Client: One loop arginine stands out on this target, an SseB family protein from Streptacidiphilus, because the binder meets it with both a like charge and an opposite one. These are the two sequences.

Target: MYAGRTAPGCLMDTFRRAVLLCPTEDREPLAVDDRGITWLLAFTTPAALARWAVARGDGAAPWEFARIDGARLLDVAAPEAGSPCGVAVDVGSDRPLLLPPVRGIVPDRVAVDEKNGAIAARRRVGL

Starting binder: MSLEELTSFSLEETLEFYRFYKERLRKRKDVSPEGRERAERAFENAMKAAREAHSGQGFLGFKF

Predicted starting complex, target first:
């Protein structure tokens, strides 16, 4: 049985090795908040980024972007958000992928399903 | 899988990806009741966002 045609380990390995185009604002990766989750925006191709920019309706202003691999988005950028933060890939297309901030996707210390337990166990020795 | 395959997920495949992580949460015993509730809310909100994005409606306030 092809249970879960998405093989989560394969998907995550592929994403982590991929280089994504990430629009920036003030040289920081652009993020948007939705229902208590911060979403870093990432695009697989220049066409995908352009489609998003058009759908957004901000006019013709060009978007600055950075090339960031998926591992860095998940392991560095998302933890730096200071709030539950995932990555939204190719929004504005008919096949977006949203990677939520959970264990197995982002580091445990910033995952919503480990946050309190990990903090409580972190530094019991003289700190 | 390839990068192209990564961006060809249907809504059903996306929801199945989320179900995998929800099942992992269900089996864990090291999560407080509050942590479990936060994670369940996050999954529900992410699934709702995915449904909106796939329908071409207002994901993050954008028209698609």
């Amino acid at each position: 049985m092809y249970a879960g045609r998405t093989a989560p380990g394969c998907l995550m390995d592929t994403f982590r090795r991929a280089v994504l185009l990430c629009p920036t604002e003030d040289r920081e990766p652009l993020a948007v908040d939705d229902r208590g989750i911060t979403w870093l925006l990432a695009f697989t191709t220049p066409a995908a980024l352009a489609r998003w920019a058009v759908a957004r309706g901000d006019g013709a202003a060009p978007w600055e972007f950075a090339r960031i691999d998926g591992a860095r988005l998940l392991d560095v950028a998302a933890p730096e958000a200071g709030s539950p933060c995932g990555v939204a890939v190719d929004v504005g297309s008919d096949r977006p992928l949203l990677l939520p901030p959970v264990r197995g996707i982002v580091p445990d210390r910033v995952a919503v399903d480990e946050k309190n337990g990990a903090i409580a166990a972190r530094r019991r020795v003289g700190l | 899988m390839s990068l192209e395959e990564l961006t060809s997920f249907s809504l059903e495949e996306t929801l199945e990806f989320y179900r995998f992580y929800k099942e992992r949460l269900r089996k864990r015993k090291d999560v407080s009741p509050e942590g479990r509730e936060r994670a369940e809310r996050a999954f529900e909100n992410a699934m709702k966002a995915a449904r909106e994005a796939h329908s071409g409606q207002g994901f993050l306030g954008f028209k698609f």

Consultant: That arginine is the target's R103. The binder's D30 forms a salt bridge with it, while the binder's R28 packs on it despite the like charge and pairs with the target's D113. Elsewhere, the binder's F17 and L6 sit on greasy target residues such as L11. Both the structures and the effects on binding here are computed estimates, and no experiment has tested them.

Client: Take E13R + N45G. In the starting binder, E13 on helix 2 packs on the target's T6, and N45 on helix 3 packs on its R35. If you try this mutant, what outcome for binding do you anticipate?

Consultant: Essentially no change is predicted, so the starting design stays the current lead. R13 only grazes G4, G45 only grazes R35, and the binder's T7 loses T44. The contacts given up probably carry little weight in the model.

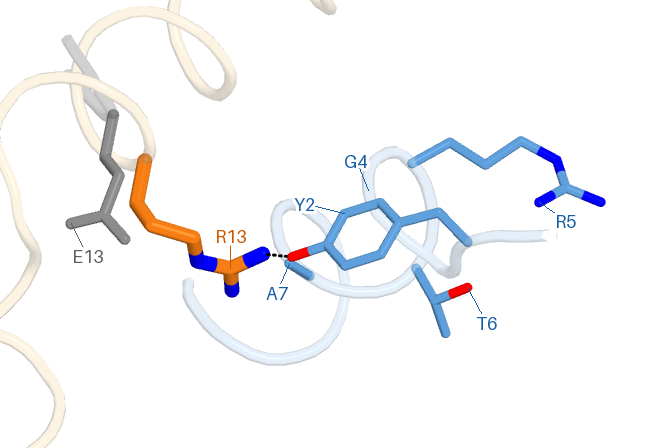
Close-up of E13R with the target's Y2, G4, R5, T6 and A7; the old side chain is gray, the new one orange and the target's residues blue. Only one of the repeated predictions is pictured each time, with dashes for its possible hydrogen bonds; some don't hold up in repeat predictions, and the text doesn't count them.

Client: Does the T14W + A46I mutant lose affinity? The binder's T14, on helix 2, has no steady target contact, and A46, on helix 3, only brushes L98.

Consultant: No, predicted affinity is preserved, and the current lead stays. W14 now packs on L11 and L97, and I46 on I37, W39 and P100. F9 also gains R5, while T7 loses T44. The contacts don't explain why so much added greasy surface brings no predicted gain.

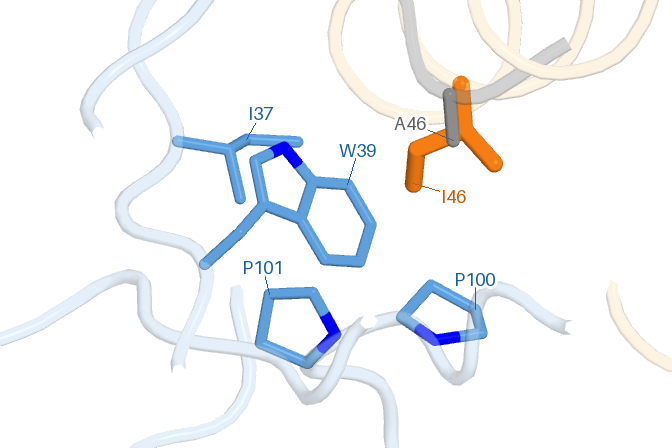
Close-up of A46I with the target's I37, W39, P100 and P101.

Client: Choose a label for N45D alone: beneficial, detrimental or neutral. N45 packs on the target's R35.

Consultant: Beneficial, by prediction, and this mutant becomes the current lead. D45 forms a salt bridge with R35. The likely reason is charge: an acid suits an arginine better than a neutral amide does.

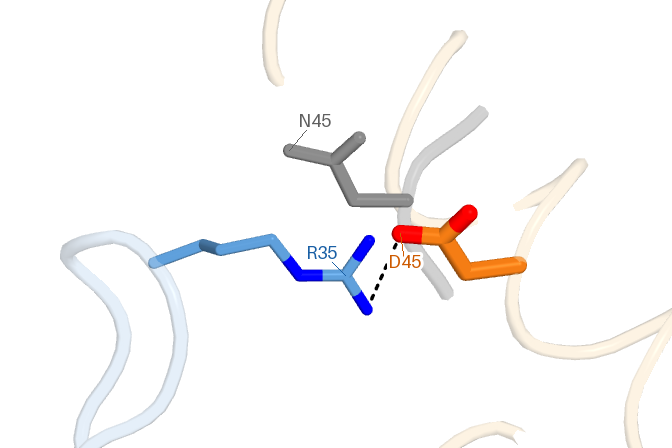
Close-up of N45D with the target's R35.

Client: Next, E5A + Y18F. E5, on helix 1, has no steady target contact. Y18, on helix 2, uses its side chain to hydrogen-bond to the backbone of L98. What outcome do you anticipate?

Consultant: A decline is predicted, and the current lead stays. F18 packs on L97 and L98, but it has no hydroxyl, so the hydrogen bond is gone. A5 barely reaches the target's T14, A49 gains L98, and F17 loses L97. The missing hydrogen bond is a plausible cause, though E5A came along and the two can't be separated.

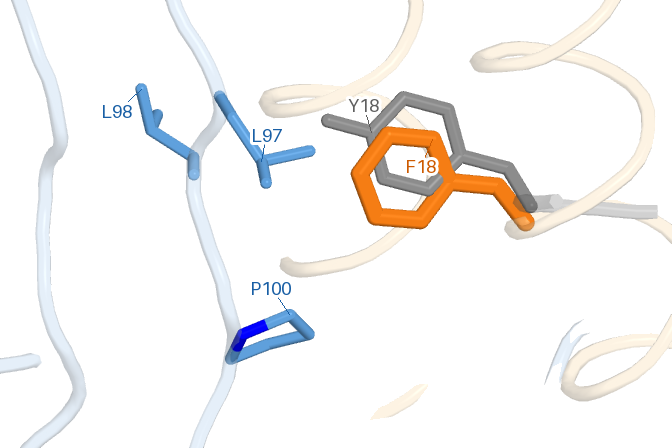
Close-up of Y18F with the target's L97, L98 and P100.

Client: Does the F20L + A53T mutant lose affinity? F20, on helix 2, packs on P8, and A53, on helix 3, packs on D94 and P96.

Consultant: Yes, a loss is predicted, and the current lead stays. L20 still packs on P8, but T53 has no steady contact. H54 loses R95 and F17 loses L97, while L6 gains T14, A49 gains L98, and R38's side chain gains a hydrogen bond to the backbone of V112. Threonine may be too bulky for the spot alanine filled, but the pair doesn't show which mutation matters.

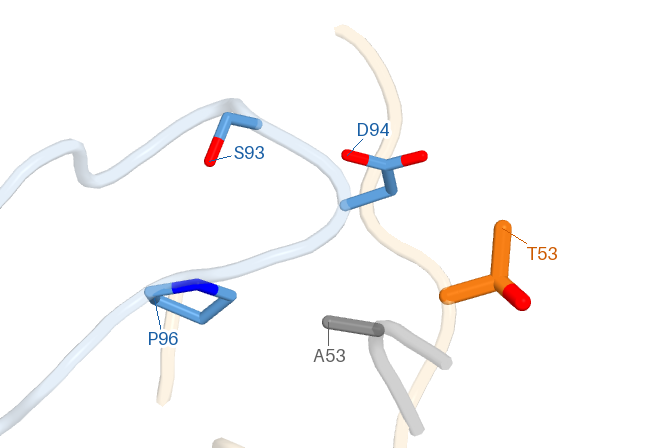
Close-up of A53T with the target's S93, D94 and P96.

Client: Now F17S by itself. F17, on helix 2, packs on P8, L11, M12, L97, L99 and I105. Beneficial, detrimental or neutral?

Consultant: Detrimental, with a large predicted drop, so the current lead stays. S17 keeps only L11. Nearby, L6 trades L11 for T14 and H54 loses R95, while T7 gains a backbone hydrogen bond to R95 and F59 gains P96. A small, polar side chain probably can't replace a large aromatic ring among so many greasy residues.

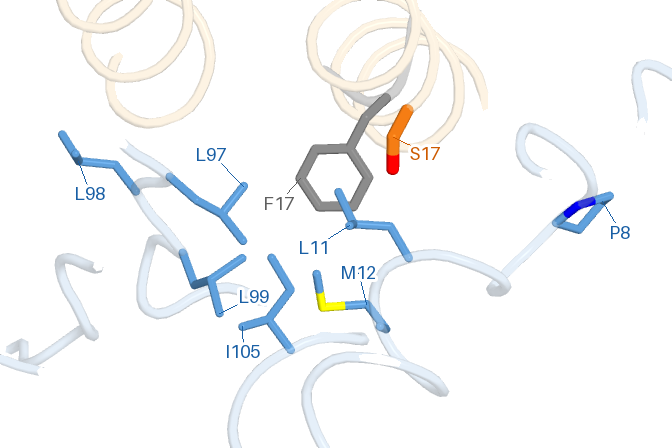
Close-up of F17S with the target's P8, L11, M12, L97, L98, L99 and I105.

Client: And Y18E? In the current lead, Y18 still makes that side-chain hydrogen bond to the backbone of L98. What outcome do you anticipate?

Consultant: A steep decline is predicted, and the current lead stays. The model can't place E18 with any certainty, so there are no new contacts to describe. A negative charge is probably a poor fit beside L97 and L98.

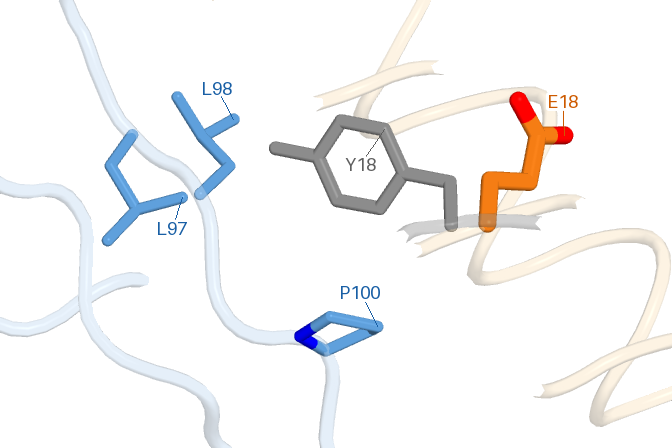
Close-up of Y18E with the target's L97, L98 and P100.

Client: Does S2E + L6V lose affinity? S2, in the loop at the start of the chain, just touches the target's T14. L6, on helix 1, packs on L11 and F15.

Consultant: Yes, a loss is predicted, and the current lead stays. E2 has no steady contact. V6 packs on T14 and F15 but misses L11, and L3 loses A18 and T44. R28 does gain a side-chain hydrogen bond to the backbone of D113. Valine is smaller than leucine, which may explain the lost greasy contact, but S2E could also contribute.

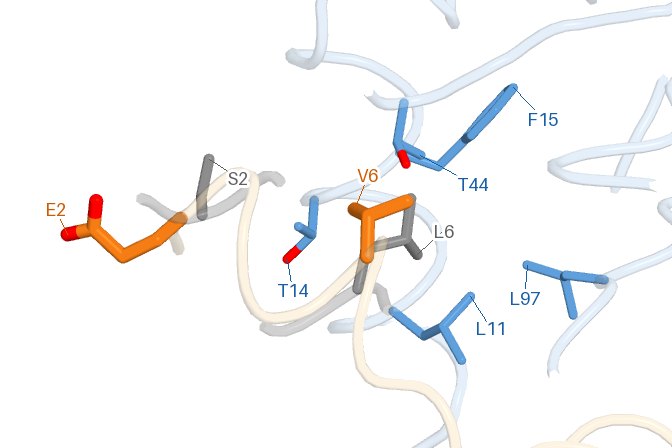
Close-up of L6V and S2E with the target's L11, T14, F15, T44 and L97.

Client: Label E16T + A53V. E16, on helix 2, only skims P8, and A53 packs on D94 and P96.

Consultant: Detrimental, and by a wide predicted margin; the current lead stays. T16 packs on R5, while V53 keeps P96 but loses D94. F17 loses L97, and F64 turns to pack on the binder's own A55. These modest shifts don't account for so large a drop, and the two mutations can't be told apart.

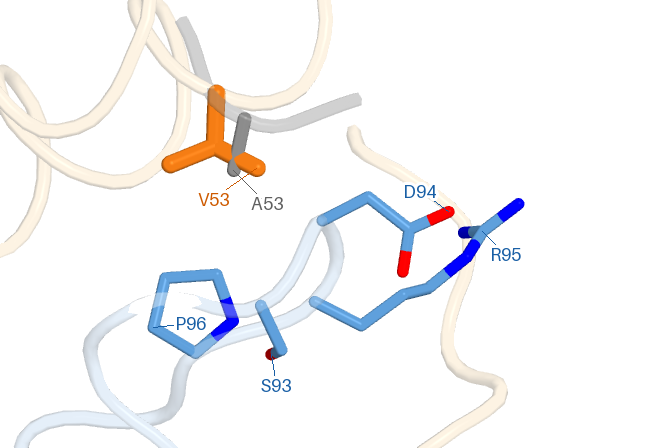
Close-up of A53V with the target's S93, D94, R95 and P96.

Client: What about L25I, a single mutation near the end of helix 2? L25 packs on the target's D113. What outcome do you anticipate?

Consultant: Essentially no change is predicted, so the current lead stays. I25 only grazes D113. Y18 gains L97 and A42 gains P100, while H54 loses R95. Leucine and isoleucine are alike in size and greasiness, which probably explains the tie.

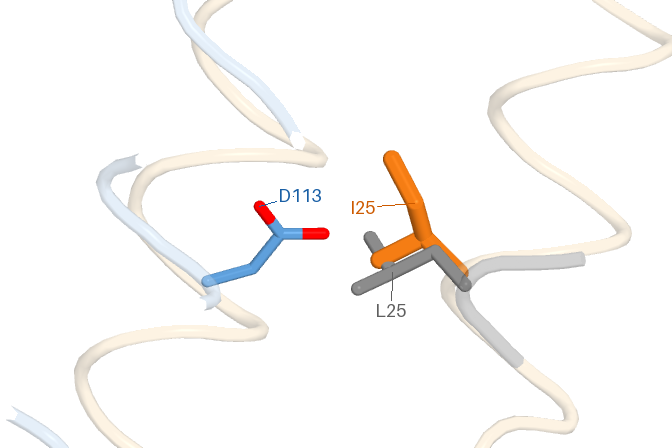
Close-up of L25I with the target's D113.

Client: Does the T7A + F62I mutant lose affinity? T7, on helix 1, packs on T44, and F62, in the loop near the chain's end, packs on D34, W39 and L98.

Consultant: No, it gains predicted affinity and becomes the current lead, with N45D kept. A7 still packs on T44. I62 keeps D34 but gives up W39 and L98. Elsewhere, M1 gains L11, L6 gains T14, and R38's side chain gains a hydrogen bond to the backbone of V112. Those gains may help, but the contacts don't show which mutation deserves credit.

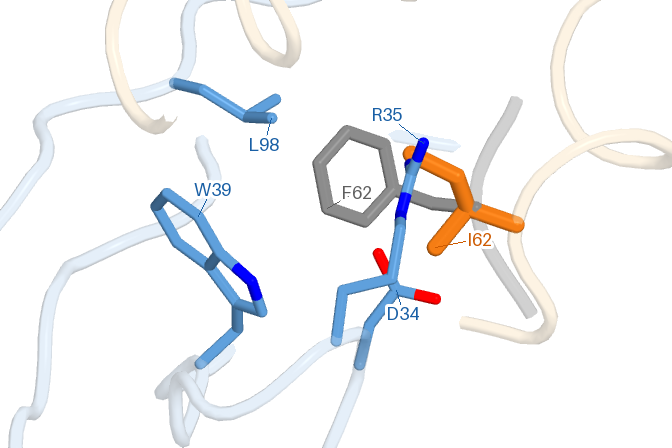
Close-up of F62I with the target's D34, R35, W39 and L98.

Client: With that as the lead, label S8G + T14V. S8, on helix 1, barely meets R95, and the binder's T14 barely meets P96 and L97.

Consultant: Detrimental, by prediction, so the current lead stays. G8 and V14 make only faint contacts, G8 with R95 and V14 with L11 and L97. A7 gains a backbone hydrogen bond to R95, and F9 gains C10 and the target's T14. M1, however, loses C10, L11 and its backbone hydrogen bond to the target's T14. That lost anchor fits the decline, but neither mutation can be singled out.

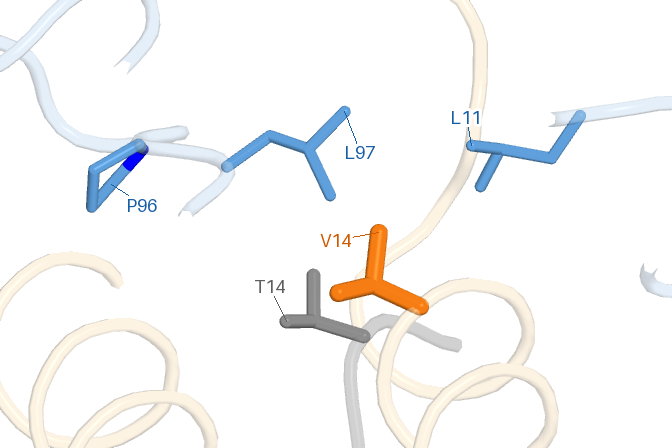
Close-up of T14V with the target's L11, P96 and L97.

Client: Next, F17I + F64Y. F17 packs on P8, L11, L97 and L99. F64, the last residue, packs on V32, W39, L41, A88 and V91, and its backbone hydrogen-bonds to W52. What outcome do you anticipate?

Consultant: A severe decline is predicted, and the current lead stays. I17 keeps only L11. Y64 leaves the greasy pocket for G92 and S93, with a side-chain hydrogen bond to the backbone of S93. A49 gains L98, but D45 ends up near the like charge of D34. Tyrosine's polar hydroxyl may suit that pocket poorly, though F17I could be just as responsible.

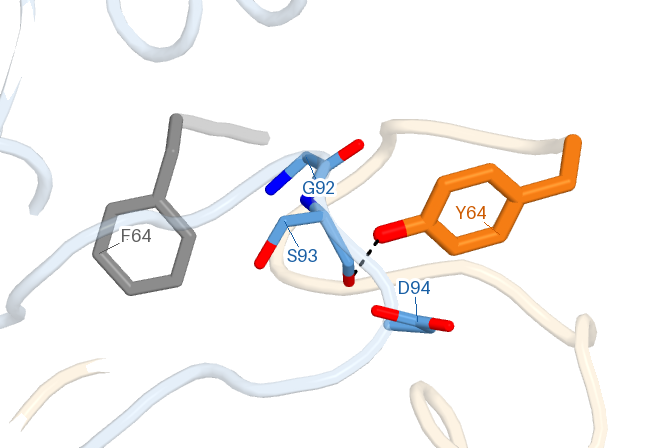
Close-up of F64Y, with the old binder laid onto the new pose, and the target's G92, S93 and D94.

Client: Does S32A + A39E lose affinity? S32, in the loop after helix 2, shares a backbone-to-backbone hydrogen bond with E114, and A39, on helix 3, packs on D113.

Consultant: Yes, a large loss is predicted, and the current lead stays. The model places neither new residue reliably, so their contacts can't be read. An acid at position 39 would probably be repelled by D113, but S32A came with it, so the cause stays open.

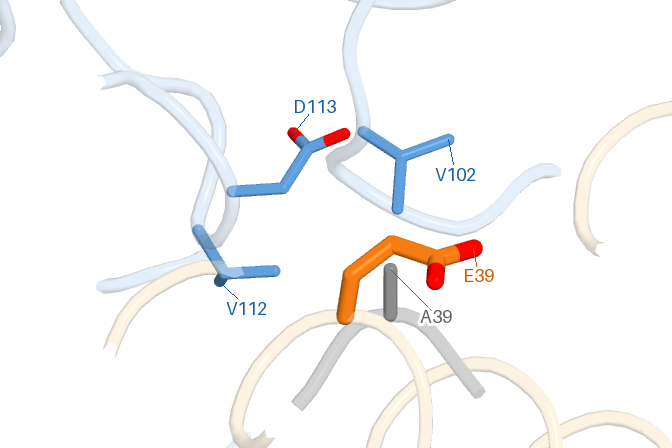
Close-up of A39E with the target's V102, V112 and D113.

Client: Back to position 25, with L25F alone. In this lead, L25 only grazes D113. Beneficial, detrimental or neutral?

Consultant: Detrimental, by prediction, so the current lead stays. F25 packs on D113, F20 gains G9, and Y21 trades P8 for M12. But L6 loses T14 and E13 loses T6. The larger ring probably disturbs its neighbours more than its own contact repays.

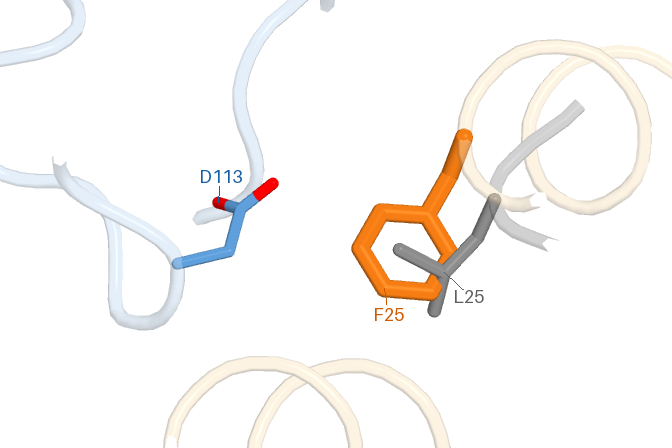
Close-up of L25F with the target's D113.

Client: And E16W + F64I? E16 packs on T6, and F64 still fills its greasy pocket, with its backbone bonded to W52. What outcome do you anticipate?

Consultant: A decline is predicted, and the current lead stays. W16 packs on T6, A7 and P8. I64 packs on W52 and R56, losing all five pocket residues and the backbone hydrogen bond. Isoleucine is smaller than phenylalanine and has no ring, so it may fill the pocket poorly, though E16W may share the blame.

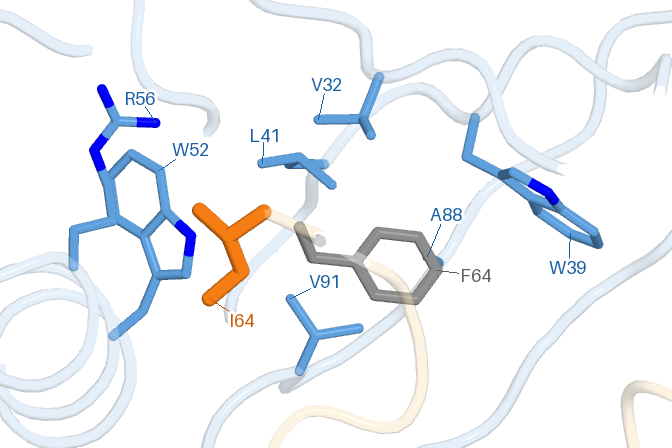
Close-up of F64I with the target's V32, W39, L41, W52, R56, A88 and V91.

Client: So which design comes out on top?

Consultant: The one carrying N45D + T7A + F62I, predicted to bind far better than the starting design.

Best design: MSLEELASFSLEETLEFYRFYKERLRKRKDVSPEGRERAERAFEDAMKAAREAHSGQGFLGIKF

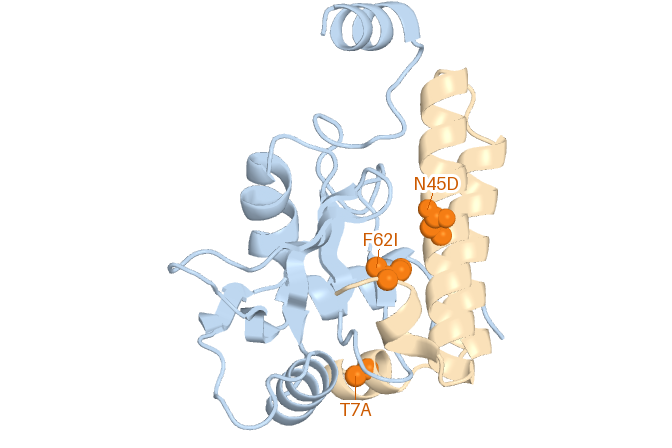
The whole final complex, with the target pale blue, the binder pale orange, and the side chains that differ from the start shown as orange spheres.

Client: What does this target want from a binder?

Consultant: The predictions favor large greasy side chains on its greasy patches, above all phenylalanine at 17. Serine there is heavily penalized on its own, and isoleucine fares badly in company. Phenylalanine at 64 also looks right for the pocket around W39, since tyrosine and isoleucine both lose it, though each was tried alongside another mutation. Leucine at 6 looks better than valine, with the same caveat.

Position 18 favors tyrosine, which pairs greasy contact with a hydrogen bond to the backbone of L98. Glutamate is clearly disfavored there, and phenylalanine probably is too.

Charge should be matched. Aspartate at 45 facing R35 is the clearest gain, because it was tested alone. D30 with R103 and R28 with D113 follow the same logic, but neither was varied. An acid at 39, beside D113, is best avoided, though that evidence comes from a pair.

Size matters as well. Position 25 tolerates leucine or isoleucine but not phenylalanine, and alanine at 53 looks safer than threonine or valine. Extra bulk isn't a benefit in itself: tryptophan at 14 with isoleucine at 46 adds contacts but no predicted gain. Alanine at 7 and isoleucine at 62 are favored as a pair, and their separate shares remain unknown.